Side-chain preferences of a minibinder against a DUF600 family protein

Target, a DUF600 family protein from a Clostridiaceae bacterium: MFDDQLLYTWATCELAGYRKGYITVKLDFKTNVLSWKDSNYWFNNFVRGLPKSQMKPLYDVISRFVEEYRDKSYETMETPQLYVWNVQVSDDNNNTLELSGYDTDSEIWQELVEAIEKAGHRDFKL

Starting binder, 65 residues: EVRLRAPGHPDLRVRIADLPNPEREGNRIYAIISLREKDGRERPYYLEVILEPDGSARAFLFPAN

The site spans several target strands and their loops. Target A16, G17, Y18, G21, Y22, L82 and V84 form a largely nonpolar surface, bordered by charged E14, R19, K37, E78 and E98. The binder covers it mainly with its own strands. All structures and effects on binding here are a model's predictions, presumably reasonable but unmeasured. Each mutant is compared with the parent, the best design up to that point, and every mutation is in the binder.

L47Y, in the third strand, underperforms the parent in silico. The leucine only grazes target Y18, and the tyrosine has no consistent contact with the target. So marginal a contact does little to explain the loss, which may arise within the binder's own fold.

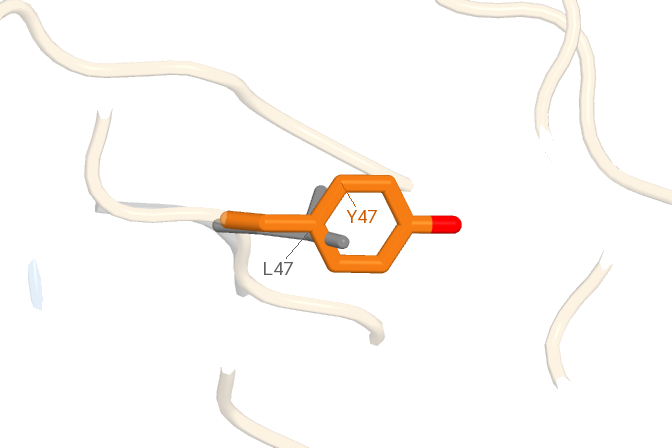
Close-up of L47Y, with the old side chain gray and the new one orange; target residues, blue in other close-ups, are too distant to be drawn. Dashes in these pictures mark polar contacts in a single prediction; only those that persist from model to model count as bonds in the text.

N65A, at the C-terminus, is computed to be neutral, and the parent stays. The asparagine brushes the target loop from M77 to P80, while alanine keeps faint contact with E78 and P80. The amide appears to contribute little.

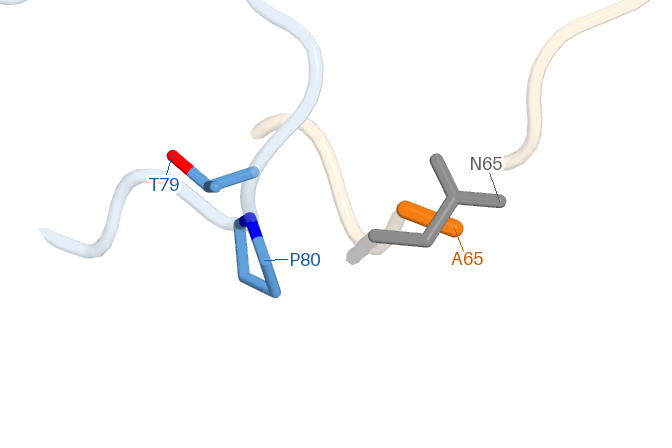
N65A beside target T79 and P80.

R58K, in the fourth strand, performs about like the parent in silico and is not kept. Lysine preserves the salt bridge to target E14 and the packing against Y22. It adds a hydrogen bond to target T24 but lies near the like charge of K37, effects that may offset each other.

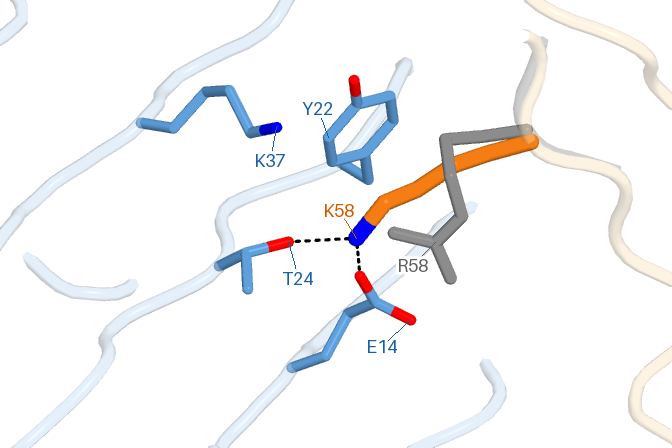
R58K with target E14, Y22, T24 and K37.

Y30F and F60Y together make no appreciable computed difference, and neither is retained. At binder position 30, either ring rests against target Y18 and R19, suggesting that the hydroxyl is dispensable. The new tyrosine at 60 hydrogen-bonds to target E14 and stays against A16 and Y22, but leaves V84. New hydrogen bonds from binder R58 and the L61 backbone also appear, without net benefit.

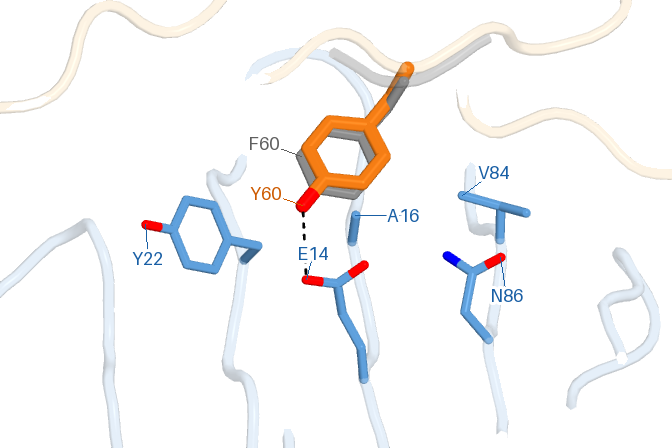
F60Y among target E14, A16, Y22, V84 and N86.

R3P comes out level with the parent in silico and is set aside. Proline removes this loop residue's salt bridge to target E98 and offers no lasting contact in its place. The bridge seems expendable, as ion pairs exposed to water often are.

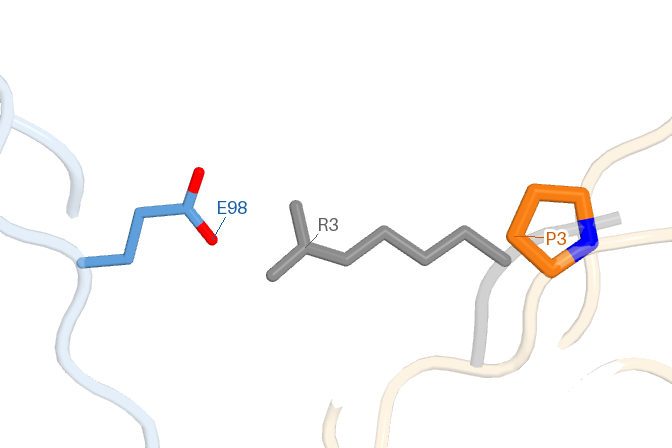
R3P and target E98.

For F62Y, in the fourth strand, the computed effect is negligible, so phenylalanine stays. Both rings lie against target A16, G17, Y18, L82, Y83 and V84. Tyrosine also reaches target Q81 and hydrogen-bonds to the G17 backbone, which may only repay the cost of taking its hydroxyl out of water.

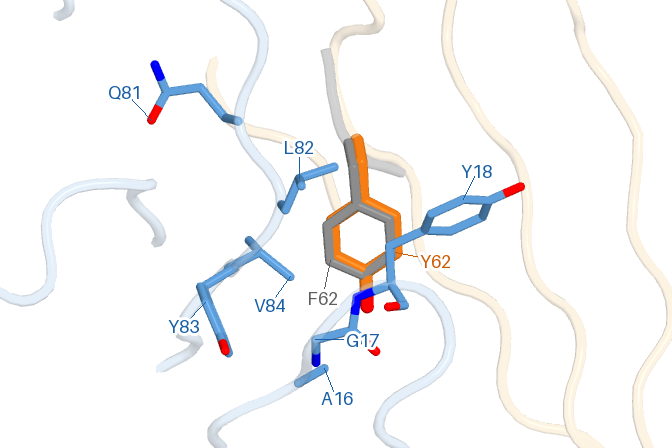
F62Y with target A16 to Y18 and Q81 to V84.

The double mutant Y46V and F60I is computed to be strongly unfavorable. Valine at 46 keeps target Y18 but loses L82, and isoleucine at 60 keeps target A16 and Y22 but loses E14 and V84. Binder I50 also leaves target G21, and binder P63 loses its backbone hydrogen bond to target Q81, although binder R28 gains a bond to the target R19 backbone. Smaller, branched side chains probably cannot cover the surface as the rings do, but the loss cannot be assigned to either mutation alone.

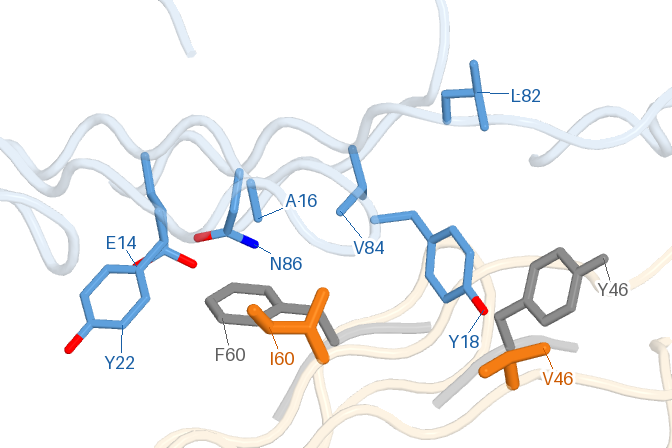
Y46V and F60I with target E14, A16, Y18, Y22, L82 and V84.

R43W, in the third strand, underperforms in silico. Arginine hydrogen-bonds to the target backbone at M77 and T79, whereas tryptophan merely skims M77. New packing of binder E37 and P63 against that target loop does not compensate. Its backbone carbonyls probably suit a flexible hydrogen-bond donor better than a bulky ring.

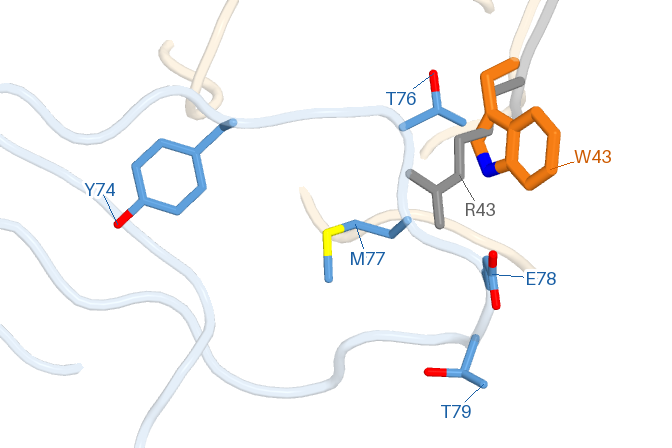
R43W beside target Y74 and T76 to T79.

Combining E25Y with N65H is computed to be unfavorable. The first-strand glutamate forms a salt bridge with target R19, while tyrosine finds no stable partner. Histidine at 65 turns a glancing contact into packing against target M77 and a hydrogen bond to its backbone. The lost charge pair is a possible cause, but this mutant does not separate the two mutations.

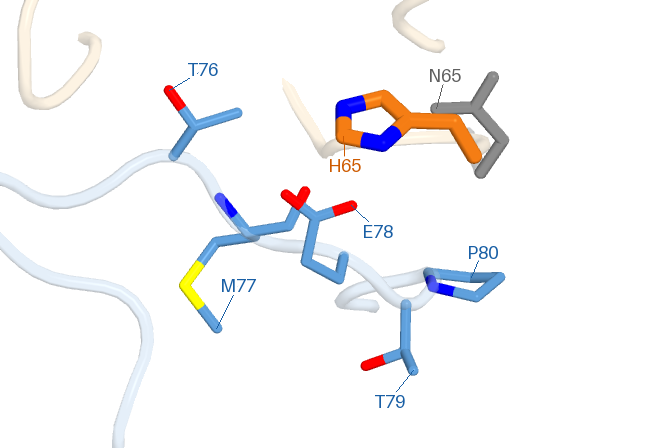
N65H alongside target T76 to P80.

E48M, in the third strand, outperforms the parent in silico and is carried forward. Glutamate lies against target Y18 and hydrogen-bonds to the R19 backbone. Methionine gives up that bond and settles across target G17, Y18 and G21. Glycines leave room above a strand, and a flexible nonpolar side chain can plausibly fill it without the cost of burying a charge. The gain comes even though binder R3 loses its bridge to target E98 and binder P7 leaves target G101.

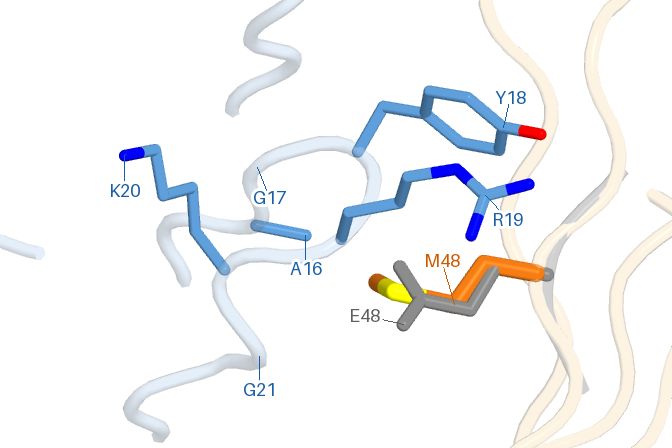
E48M with target A16 to G21.

P63M, in the fourth strand, underperforms this new parent in silico. Methionine keeps the backbone hydrogen bond with target Q81 and the packing against Q81 and Y102, and extends to Y74 and M77. These contacts do not explain the loss. Proline's rigidity may help hold the binder backbone in position.

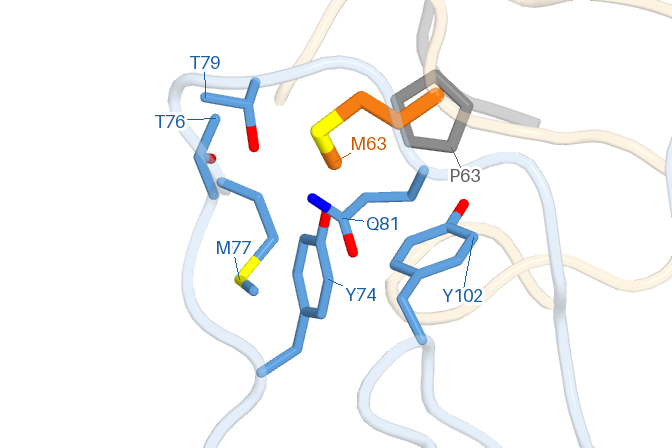
P63M among target Y74, M77, Q81 and Y102.

Pairing P7V with N65H is neutral in silico, and neither is adopted. Like proline, valine in this loop meets target Y74, S100 and Y102, and it adds G101 and a backbone hydrogen bond to Y102. Histidine again engages target M77, and its backbone now bonds to that of T79. These added peripheral contacts bring no net predicted advantage.

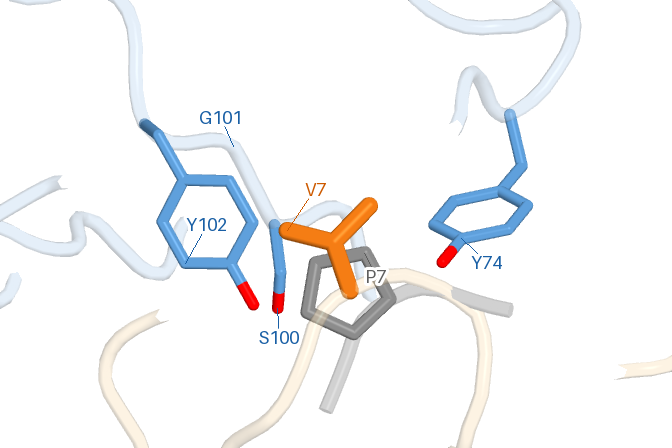
P7V with target Y74, S100, G101 and Y102.

L61A, in the fourth strand, roughly matches the parent in silico and is not kept here. Leucine makes only glancing contact with target V84 and Y102, while alanine hydrogen-bonds to Y102 through its backbone. Binder R3 regains target E98 and binder P7 adds target V84 and G101, with no clear overall effect.

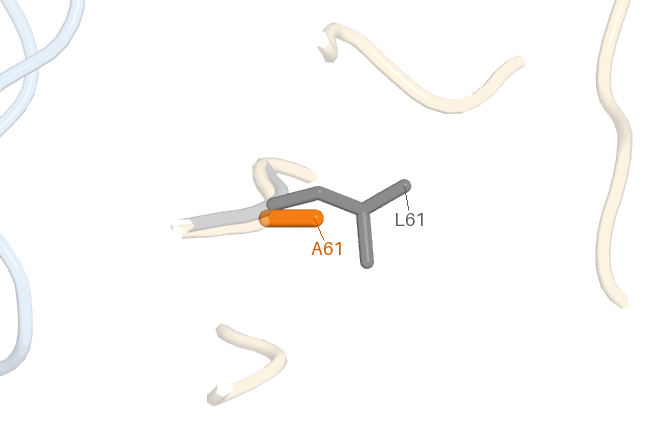
L61A, with no target residue near enough to be drawn.

L4V with E23D is computed to be favorable, and both enter the parent. Neither residue at loop position 4 makes sustained target contact. At first-strand position 23, the shorter acid keeps the salt bridge to target R19. Relative to the parent, binder E25 gains a bridge to target R19 and binder F60 gains packing against target V84, both also seen in the starting design. The binder may sit slightly differently, but neither mutation can be credited alone.

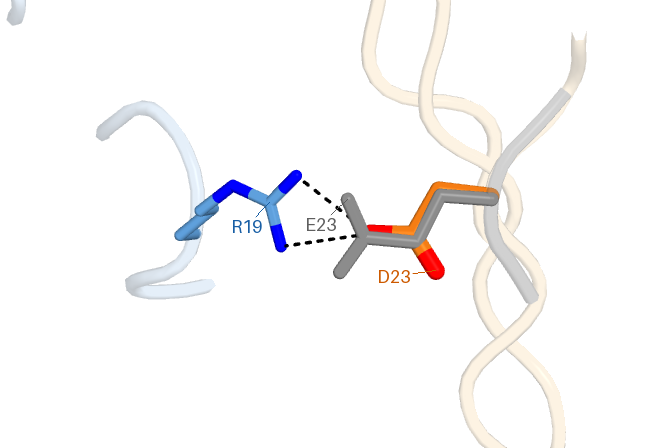
E23D beside target R19.

E25D leaves the computed standing about unchanged, so glutamate stays. Aspartate loses the salt bridge to target R19, suggesting that this bridge is dispensable, at least while binder D23 pairs with the same arginine. The earlier loss with E25Y and N65H may therefore involve the removal of negative charge or the added bulk more than the bridge itself.

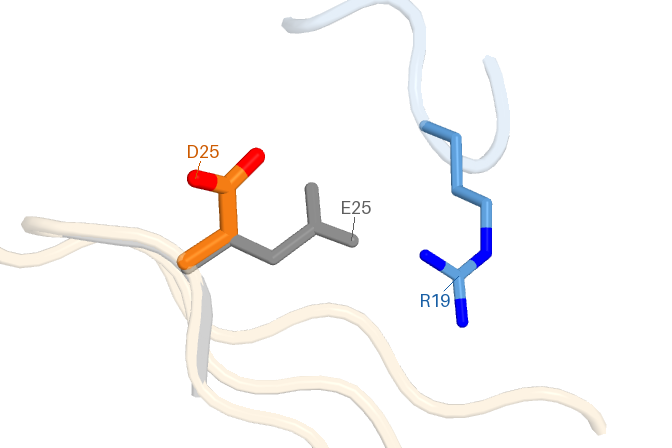
E25D and target R19.

The mutant carrying R43Y and A64L underperforms in silico. Tyrosine trades arginine's hydrogen bond to the target M77 backbone for packing against T76, and binder Y46 loses target L82. Leucine at 64, like alanine, hardly reaches target P80. The result agrees with R43W in suggesting that a ring is a poor substitute for this arginine, though A64L may contribute.

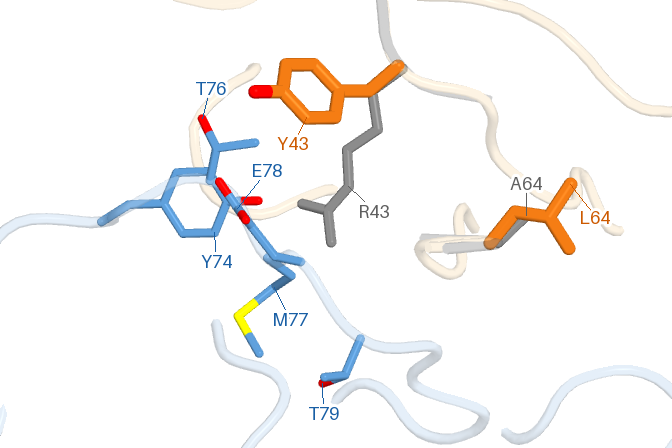
R43Y and A64L with target Y74 and T76 to T79.

G8F is computed to be unfavorable. Glycine only brushes target Y74, whereas phenylalanine lies against Y74 and Y102, so the contacts alone do not account for the result. This binder loop may depend on glycine's small size or backbone freedom.

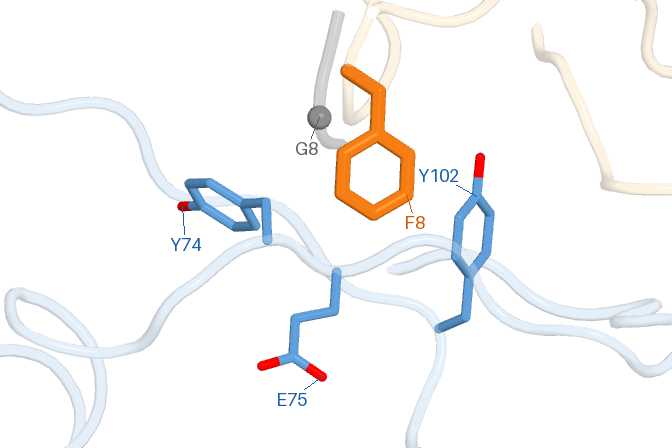
G8F near target Y74, E75 and Y102.

L61A, now made in the parent carrying L4V, E23D and E48M, outperforms it in silico and is kept. As before, light contact with target V84 and Y102 gives way to a backbone hydrogen bond to Y102. A salt bridge from binder R5 to target E98 is lost. The same local change is neutral in the earlier parent, so the benefit may depend on L4V and E23D in a way the contacts do not reveal.

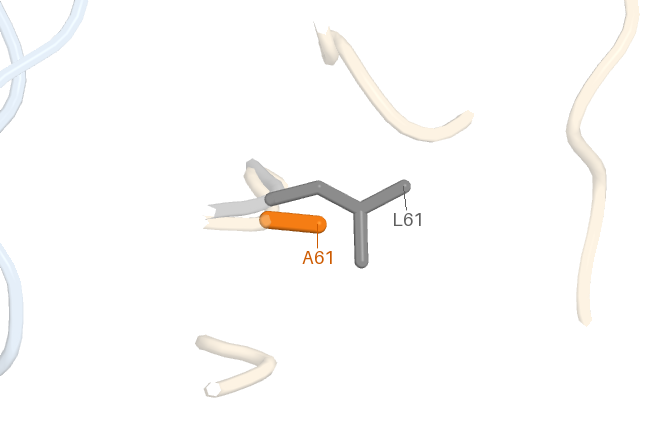
L61A, with no target residue within drawing distance.

The best design overall carries L4V, E23D, E48M and L61A. It far outperforms the starting binder in silico, and its interface is predicted with confidence.

Its sequence: EVRVRAPGHPDLRVRIADLPNPDREGNRIYAIISLREKDGRERPYYLMVILEPDGSARAFAFPAN

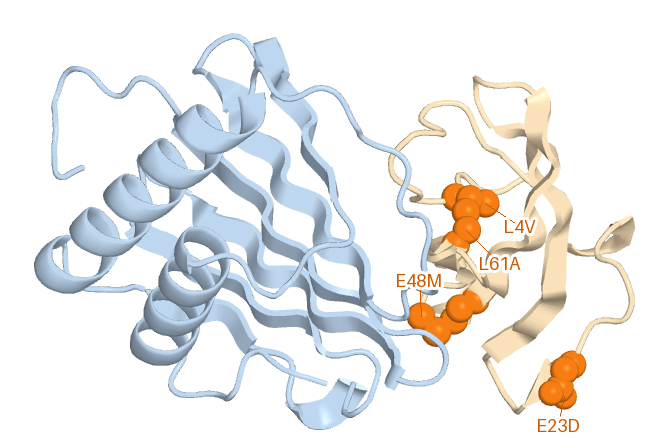
The whole final complex, with the target pale blue, the binder pale orange and the side chains changed by L4V, E23D, E48M and L61A as orange spheres.

The predictions favor broad nonpolar coverage of this target's central surface. Binder Y46, F60 and F62 supply rings over target A16, Y18, Y22, L82 and V84, with binder Y30 against target Y18 and R19. The phenylalanine and tyrosine exchanges tried at 30, 60 and 62 are tolerated. Methionine is preferred to glutamate at binder 48, over target G17 and G21. Binder I50, E52 and P53 extend the modelled interface to target W42, though no mutant tests them.

Around that center, the predictions favor arginine at binder 43 for the target M77 backbone, and proline at binder 63 beside target Q81. Either arginine or lysine at binder 58 serves target E14. Acids at binder 23 and 25 face target R19, with aspartate at 23 favored in combination with valine at 4, and alanine at 61 favored in that background. The salt bridge from binder R3 and the amide of N65 appear optional.

The changes to avoid, by these predictions, are shrinking binder 46 and 60 together to branched side chains, placing aromatic rings at 8, 43 or 47, replacing P63 with methionine, and combining E25Y with N65H. Extra contacts at the edge of the site are not in themselves a reason to expect tighter binding.